The starting design was a 67-residue minibinder that lay against a largely helical face of nucleoside 2-deoxyribosyltransferase, using two helices and the loop between them. All structures and outcomes here were computed rather than measured, with binding effects predicted by scoring modelled interfaces.

Target: MPIFYPPQKIQLSQNQKTIFLAGSIDMGNAIDWQQEIIDSFKENQSLYFLNPRRKDWDSSWEQTIENTHFNEQVIWELDALEMADLIVFYFAPTSQAPISLLELGLFARNKNVIVCCPTGYWRKGNVDIVCQRFGVQQVESLEELIKEIQNTFS

Starting binder: QEESEEEEERRRQEEEEEEEEELMFMAFMAAVANPNFGDSATAAEFLLAFQSGNYEELFEILERIFN

Co-folded model of the target and the binder:
């Protein structure tokens, strides 16, 4: 299963489609919804995932190290969002996800996007209005999100 | 009744986190309203300033976008 994590260089062959997994990363407190999606597509060799959730992120990093890692993370994420064939957003109701919220605002107009923002997310009303404005498809559960990813690449 | 220094610092950190979340929500609304914010160089500049805690630069970027 090809998955790219920051800061890995993203190298694709001609027949592969990419899915960026945007959304709630609550410092390990959120459900690992990215892994659930990735596991659902284990057998699909034509889908590559761009996963910003670093398994090696260390909150104890010093200021200087943090600036270097943040720079790499930010550049990687923006590059991955620009190149992705599909961007999926999952907004866990228990999360604030402010960077993911900004990323939705930056990319909803011009990219292929699916949003899962269940009831309870602190800015769900604004997310819903933005999705309606730009014709972004919305789903209400992780199960529905997985199904819509399948439909997109069927 | 007097708060411990530890309790006061915790409250201050919670207020700062709330301010950061509201700032990012404002940036989200700015990105929705203004395609110039979506220029990859401007978005990178904003996110790097946010990660480094440089709020003066964040406000300067927002002013530039809206003026």
């Amino acid at each position: 299963m090809p998955i790219f994590y920051p800061p890995q260089k993203i190298q694709l062959s001609q027949n592969q489609k990419t899915i960026f997994l945007a959304g709630s990363i609550d410092m390990g407190n959120a459900i690992d919804w990215q892994q659930e999606i990735i596991d659902s597509f284990k057998e699909n060799q034509s889908l590559y995932f761009l996963n910003p959730r670093r398994k090696d992120w260390d909150s104890s990093w010093e200021q200087t190290i943090e600036n270097t890692h943040f720079n790499e993370q930010v550049i990687w994420e923006l590059d991955a969002l620009e190149m992705a064939d599909l961007i999926v957003f999952y907004f866990a109701p228990t999360s604030q996800a402010p960077i993911s919220l900004l990323e939705l605002g930056l990319f909803a107009r011009n990219k292929n996007v699916i949003v899962c923002c269940p009831t309870g997310y602190w800015r769900k009303g604004n997310v819903d209005i933005v999705c309606q404005r730009f014709g972004v498809q919305q789903v209400e559960s992780l199960e529905e999100l997985i199904k819509e990813i399948q439909n997109t690449f069927s | 009744q007097e708060e411990s220094e530890e309790e006061e610092e915790r409250r201050r950190q919670e207020e700062e986190e709330e301010e950061e979340e509201e700032l990012m929500f404002m940036a989200f609304m700015a990105a929705v309203a203004n395609p110039n914010f979506g220029d990859s160089a401007t978005a990178a500049e904003f996110l790097l300033a946010f990660q480094s805690g440089n709020y003066e630069e964040l406000f300067e970027i927002l002013e530039r976008i809206f003026n």

On the binder's first helix, Met24, Phe28, Ala31 and Val32 covered a mostly hydrophobic stretch of the target running from Pro98 to Leu106 and on to Val130 and Phe134. Binder Glu21, Glu22 and Phe25 met a more polar edge around the target's Trp122 and Arg123. Binder Phe37 reached in from the loop, while the second helix rested on the target's Phe70, Val74, Leu78, Ile99 and Leu102. This design was the first template, and any mutant that outranked the template replaced it.

## Met29 to Phe

Changing Met29 to Phe made the design rank far worse. The methionine, on the first helix, had only grazed the target's Asn126, yet the mutant could not be placed reliably. A rigid ring may have been harder to accommodate than a flexible chain.

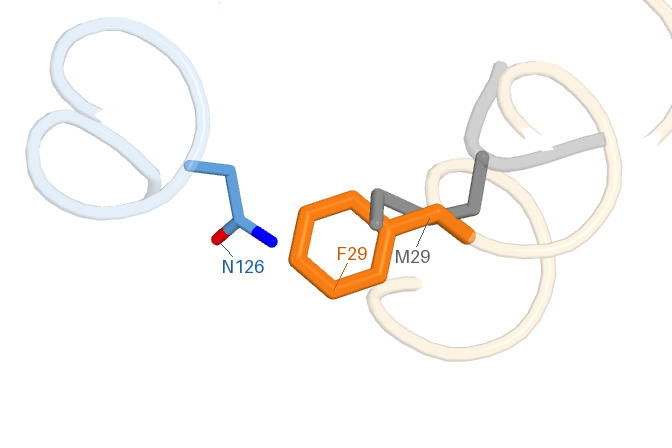
Met29 to Phe beside target Asn126, with the old side chain in gray, the new one in orange and the target in blue. Throughout, dashed lines are the polar contacts of just the one model drawn; the discussion ignores those that don't recur across predictions.

## Leu48 to Tyr

With Leu48 mutated to Tyr, computed binding fell sharply. Leucine had rested against the target's Asn71 and Val74 from the second helix. No convincing complex emerged with tyrosine, perhaps because its ring was too bulky for that surface.

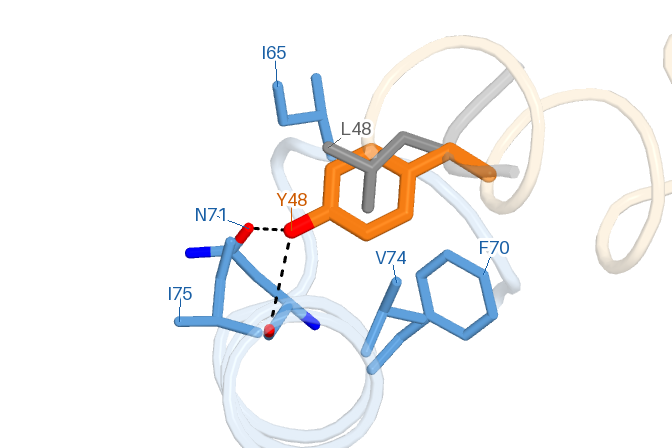
Leu48 to Tyr near target Phe70, Asn71 and Val74.

## Phe37 to Leu

The loop mutant Phe37 to Leu was predicted to bind much more weakly. The ring had covered the target's Leu102 and Leu106, and without it the binding mode was uncertain. Leucine is also hydrophobic, so the position probably depended on reach or shape.

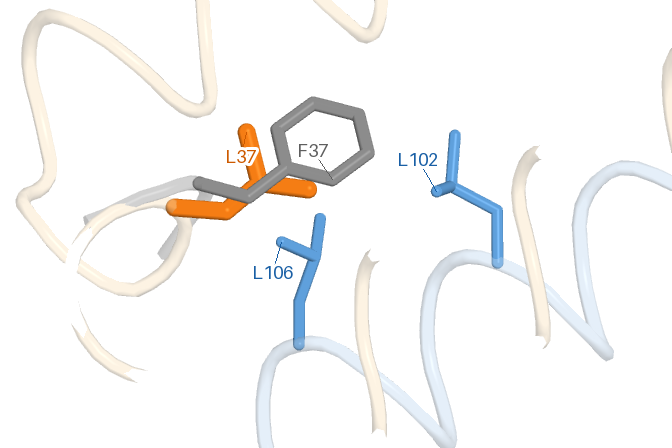
Phe37 to Leu with target Leu102 and Leu106.

## Val32 to Ala, Leu48 to Val

Combining Val32 to Ala with Leu48 to Val was far inferior by the score. Val32 had touched the target's Val130 and Phe134 and made a backbone hydrogen bond to Arg109, while Leu48 had met Asn71 and Val74. Both mutations removed hydrophobic surface, and the failure to dock convincingly could not be assigned to either from this mutant.

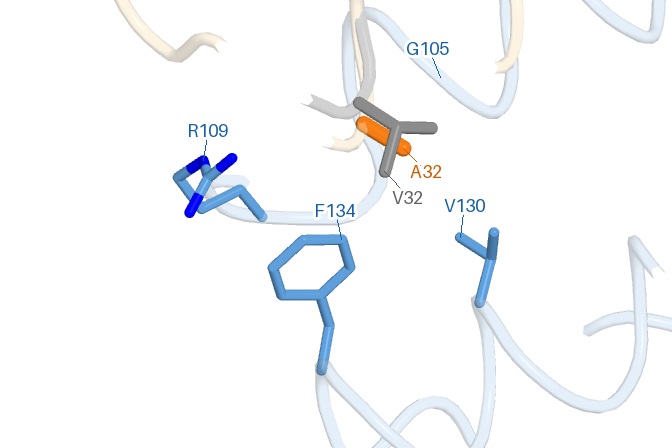
Val32 to Ala among target Gly105, Arg109, Val130 and Phe134.

## Gln1 to His, Glu6 to Thr

The mutant carrying Gln1 to His and Glu6 to Thr ranked better and became the template. Neither position, at the N-terminus and early in the first helix, held a lasting contact with the target before or after. Binder Pro35 newly settled against the target's Arg109, but how these remote mutations helped, or which mattered, was unclear.

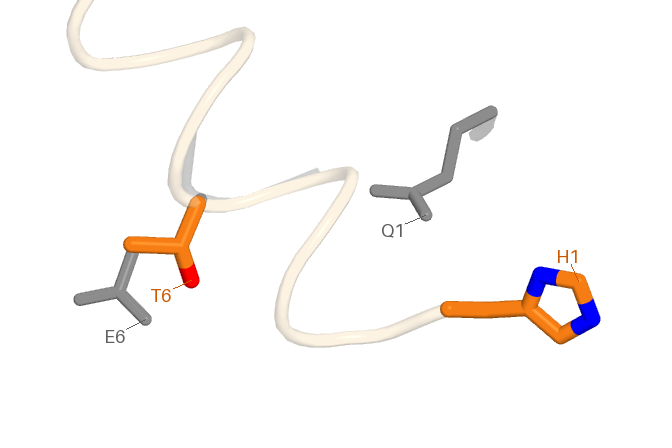
Gln1 to His and Glu6 to Thr, with the old binder overlaid on the new pose and no target residue near enough to show.

## Glu21 to Ala, Glu22 to Ile

When Glu21 to Ala was paired with Glu22 to Ile, computed binding dropped steeply. Glu21 had lain against the target's Gln96 and Trp122, and Glu22 had formed a salt bridge with Arg123. The mutant had no dependable placement. Losing that charge pair was a plausible cause, though the shorter side chain at 21 could also have contributed.

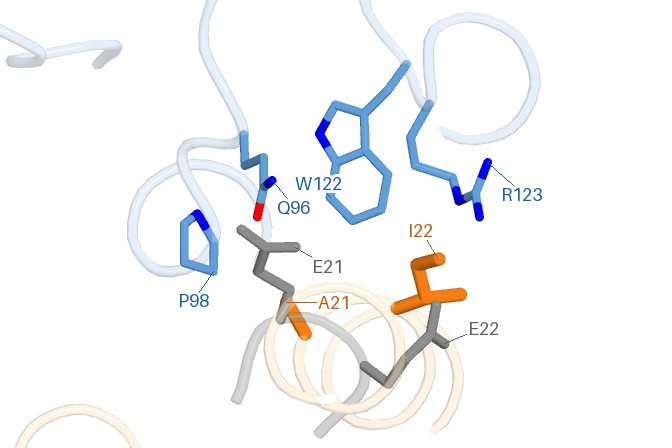
Glu21 to Ala and Glu22 to Ile near target Gln96, Trp122 and Arg123.

## Glu21 to Arg, Phe25 to Trp

Glu21 to Arg together with Phe25 to Trp was expected to give a much weaker binder. The first mutation reversed a charge beside the target's Gln96 and Trp122, and the second enlarged a ring that had sat on Arg123 and Asn126. Either could explain why no clear binding mode was found.

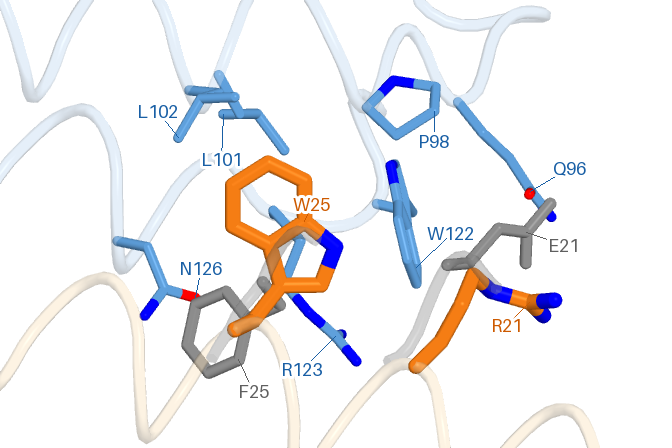
Glu21 to Arg and Phe25 to Trp facing target Gln96, Trp122, Arg123 and Asn126.

## Gln51 to Arg

On the second helix, Gln51 to Arg ranked worse. In the template, glutamine leaned on the target's Phe70 and hydrogen-bonded to its backbone. Arginine still touched Phe70, reached Val74 and Ile99, and formed a salt bridge with Glu77, but gave up the hydrogen bond. The new contacts may not have repaid that loss and the cost of partly burying a charge.

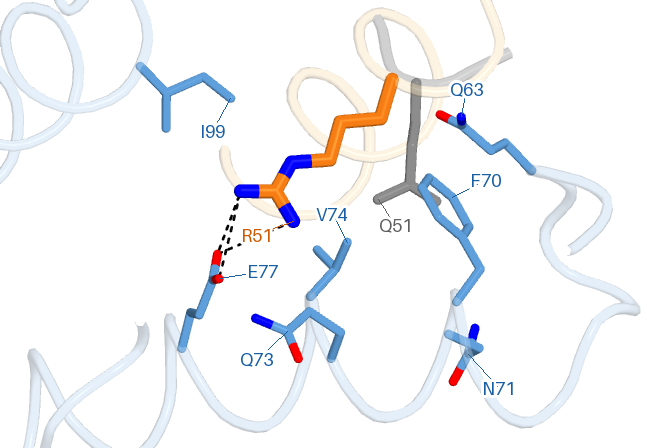
Gln51 to Arg among target Phe70, Val74, Glu77 and Ile99.

## Phe25 to Trp

On its own, Phe25 to Trp was predicted to bind far more weakly. The packing against the target's Arg123 and Asn126 gave way to an uncertain complex, suggesting too little room for an indole. This mutation was therefore enough to account for the earlier result with Glu21 to Arg, whose own effect remained unknown.

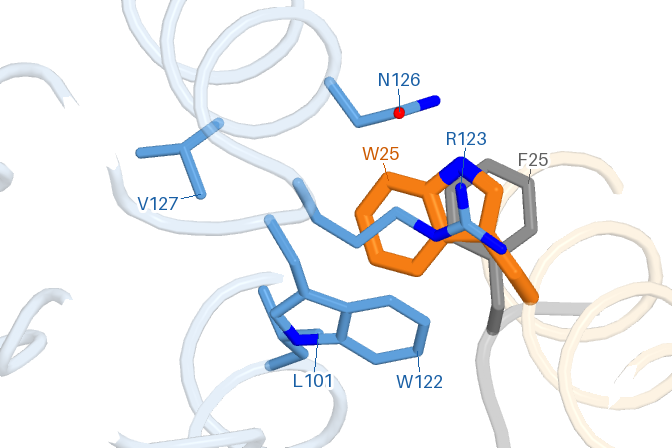
Phe25 to Trp beside target Trp122, Arg123 and Asn126.

## Glu21 to Pro, Leu47 to Glu

The double mutant Glu21 to Pro and Leu47 to Glu was markedly inferior by the score. Glu21 had contacted the target's Gln96 and Trp122, and Leu47 had nestled among Val74, Leu78 and Leu102. Proline tends to disrupt a helix, and a carboxylate is poorly suited to a hydrophobic pocket, so either might have left the binder without a reliable fit.

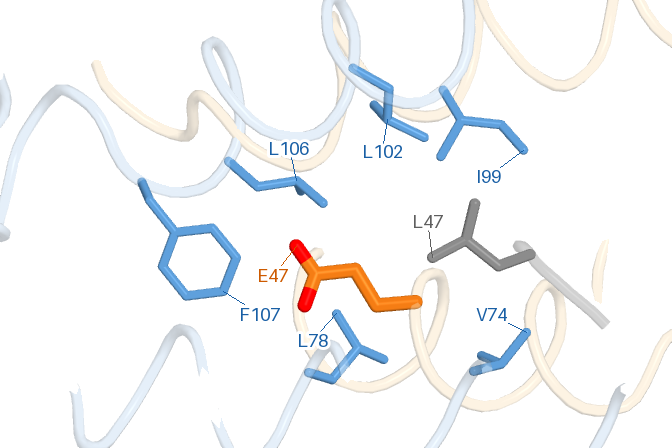
Leu47 to Glu near target Val74, Leu78 and Leu102, with the mutant overlaid on the earlier pose.

## Leu48 to Glu

Mutating Leu48 to Glu lowered computed binding. Where leucine had touched the target's Asn71 and Val74, glutamate made no lasting contact, and binder Ala43 also came away from target Leu78. The short, charged side chain was probably a poor partner for this partly nonpolar surface.

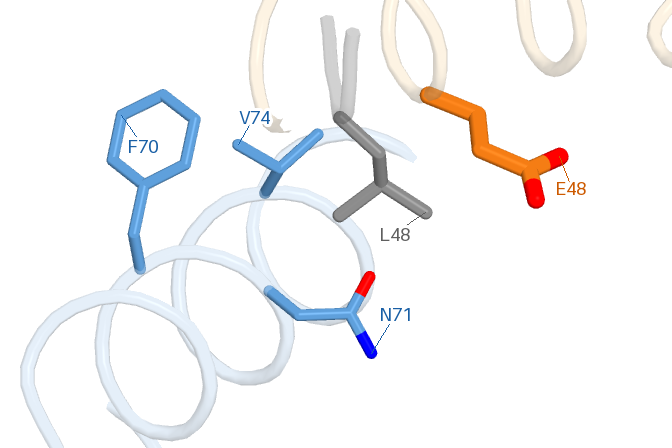
Leu48 to Glu with target Phe70, Asn71 and Val74.

## Glu20 to Ala

Glu20 to Ala was predicted to bind more tightly and was carried forward. Neither side chain engaged the target, but the interface shifted. Binder Glu21 moved from the target's Trp122 to Pro98, Glu22 picked up Trp122, and Phe25 reached Leu101, while Phe37 left Leu102 and Ala43 left Leu78. Alanine may have steadied the first helix through its high helical propensity and by easing repulsion in a run of glutamates.

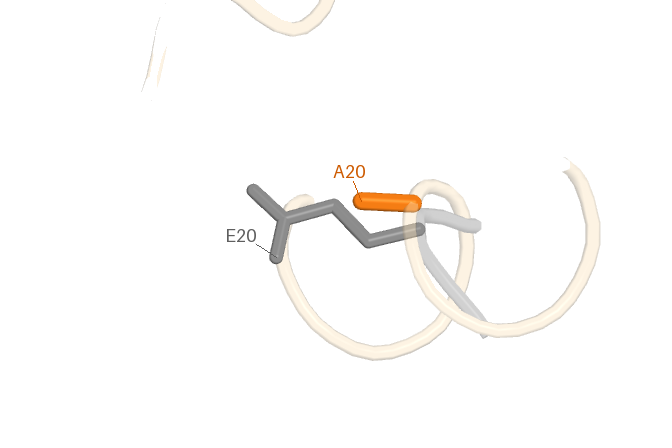
Glu20 to Ala, with no target residue close enough to appear.

## Phe46 to Leu

The Phe46 to Leu mutant was superior by the score and became the template. Leucine kept the ring's contact with the target's Leu102, and neighbouring binder Leu47 now also reached target Ile99. The smaller side chain may have let the second helix seat more closely.

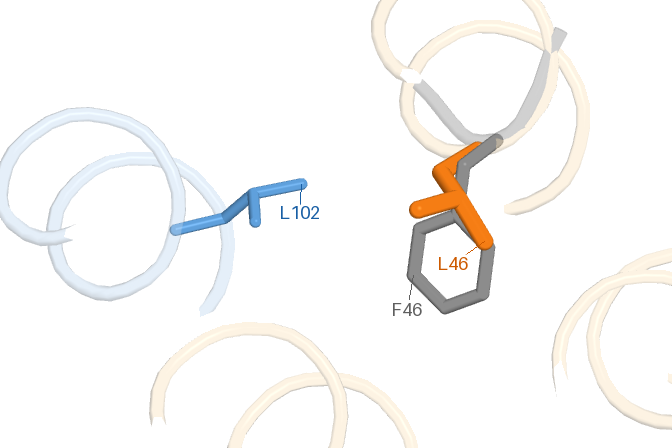
Phe46 to Leu against target Leu102.

## Asn34 to Glu

In the loop, Asn34 to Glu ranked far worse. Asparagine had only brushed the target's Arg109, and glutamate made a backbone hydrogen bond to it, though no salt bridge. The contacts did not explain the drop. Asparagine may have been supporting the loop's shape ahead of binder Pro35.

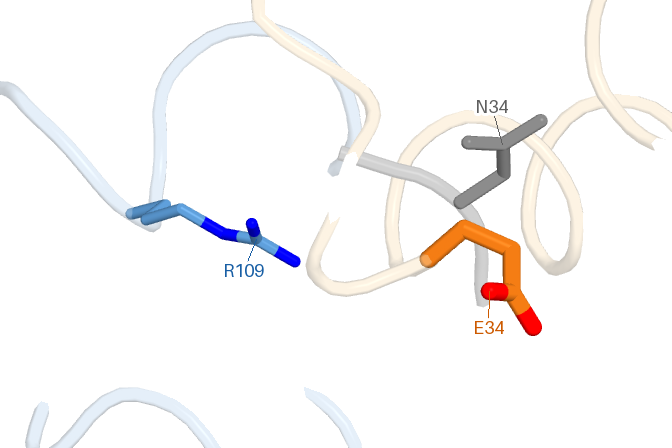
Asn34 to Glu beside target Arg109.

## Gly38 to Tyr

Gly38 to Tyr left computed binding essentially unchanged, and the template was kept. Tyrosine covered the target's Leu106, which glycine had hardly reached, and binder Leu48 gained target Ile65 and Val74. However, binder Phe37 lost its hold on Leu106, so one loop ring appeared simply to substitute for another.

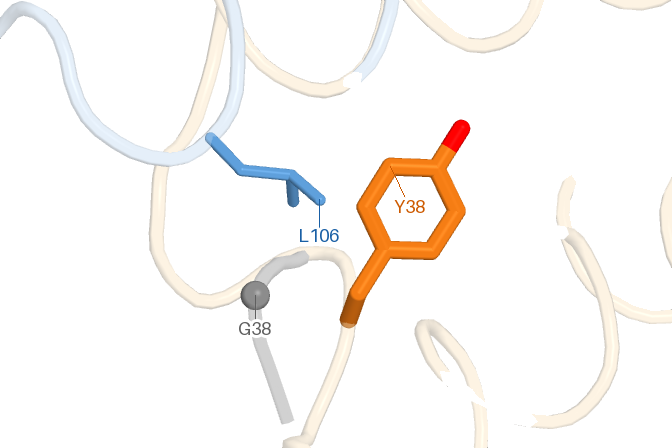
Gly38 to Tyr against target Leu106.

## Leu48 to Lys, Gln51 to Lys

Leu48 to Lys with Gln51 to Lys ranked about level with the template and was not adopted. Position 48 traded the target's Phe70, its partner in this template, for Asn71. Lys51 kept Phe70 and Ile99, added Val74 and formed a salt bridge with Glu77. As with arginine, that bridge came with no overall gain, although here the two mutations could have offset each other.

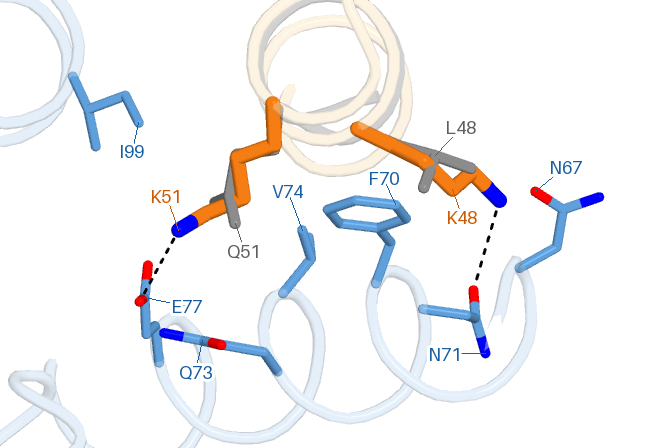
Leu48 to Lys and Gln51 to Lys near target Phe70, Asn71, Val74, Glu77 and Ile99.

## Val32 to Ala

Alone, Val32 to Ala was expected to make a far weaker binder, and no trustworthy complex was obtained. Alanine could in principle keep the backbone hydrogen bond to the target's Arg109, so lost packing on Val130 and Phe134 was the likelier cause. This mutation may thus have sufficed to explain the earlier pairing with Leu48 to Val.

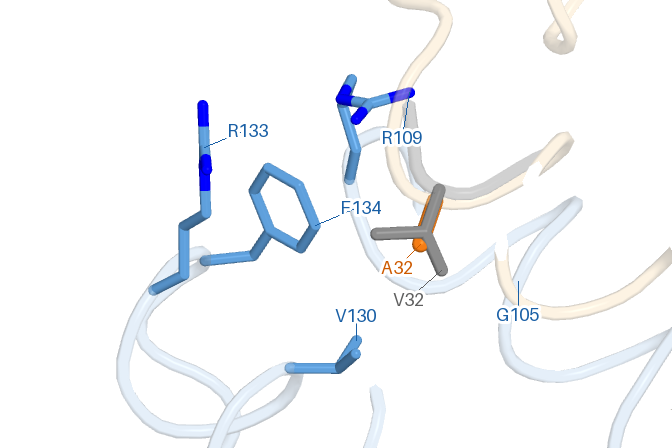
Val32 to Ala with target Arg109, Val130 and Phe134.

## Ala27 to Ile

With Ala27 to Ile, computed binding went down steeply. In the template, this first-helix alanine made only glancing contact with the target's Leu102. The mutant's placement was uncertain, which suggested there was no space for a branched side chain.

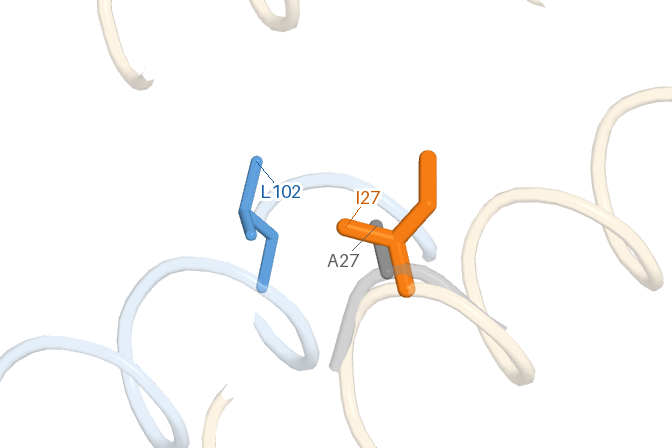
Ala27 to Ile beside target Leu102.

## Phe28 to Trp

Phe28 to Trp was predicted to bind much more weakly. The phenyl ring had sat over the target's Gly105, surrounded by Leu101, Leu104 and Val130. Tryptophan yielded no well-defined complex, probably because it overfilled that hollow.

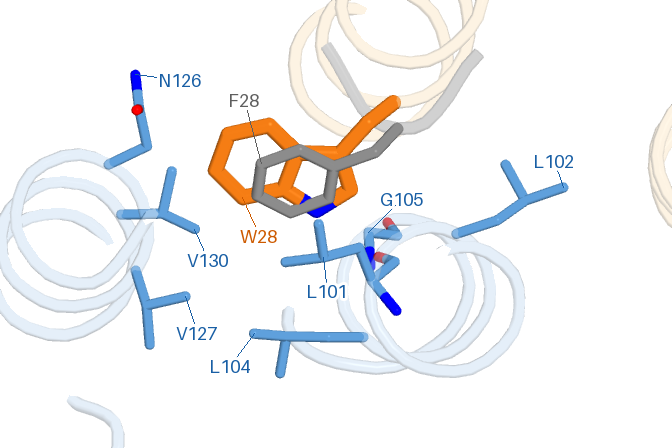
Phe28 to Trp among target Leu101, Leu104, Gly105 and Val130.

## The resulting design

The best design carried Gln1 to His, Glu6 to Thr, Glu20 to Ala and Phe46 to Leu. It ranked far better than the start, with a confidently predicted interface, although among the mutated residues only Leu46 touched the target.

Final binder: HEESETEEERRRQEEEEEEAEELMFMAFMAAVANPNFGDSATAAELLLAFQSGNYEELFEILERIFN

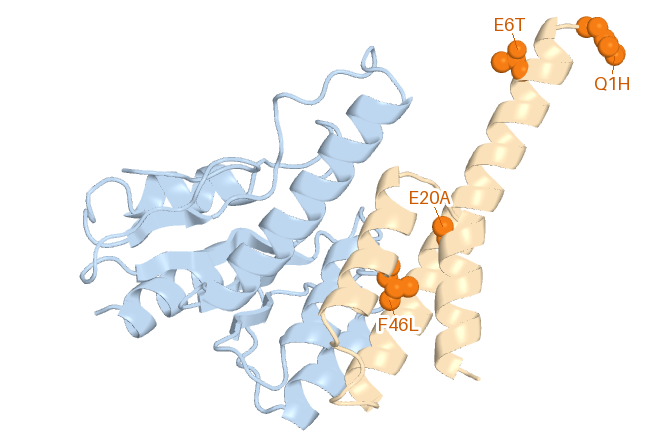
The final complex, with the target in pale blue, the binder in pale orange and the side chains that differ from the start as orange spheres.

The predictions favored a closely fitted hydrophobic core. On the binder, that meant Phe28 over the target's Gly105, Val32 against Val130 and Phe134, Phe25 on Arg123 and Asn126, and Phe37 on Leu106, with a small residue at 27 and leucine at 46 beside Leu102. Binder Met24, Ala31, Leu47 and Phe50 completed the modelled core but were never varied alone. At the edges, the best design kept Glu22 paired with the target's Arg123, and Leu48 and Gln51 on Phe70. Away from the interface, replacing glutamates in the acidic first helix accompanied gains in rank.

The predictions disfavored larger side chains at binder positions 25, 27, 28 and 29, smaller ones at 32 and 37, tyrosine at 48, and glutamate at 34 or 48. Reaching for the target's Glu77 with a positive charge brought no predicted benefit, and added contacts counted for less than preserving the fit of the core.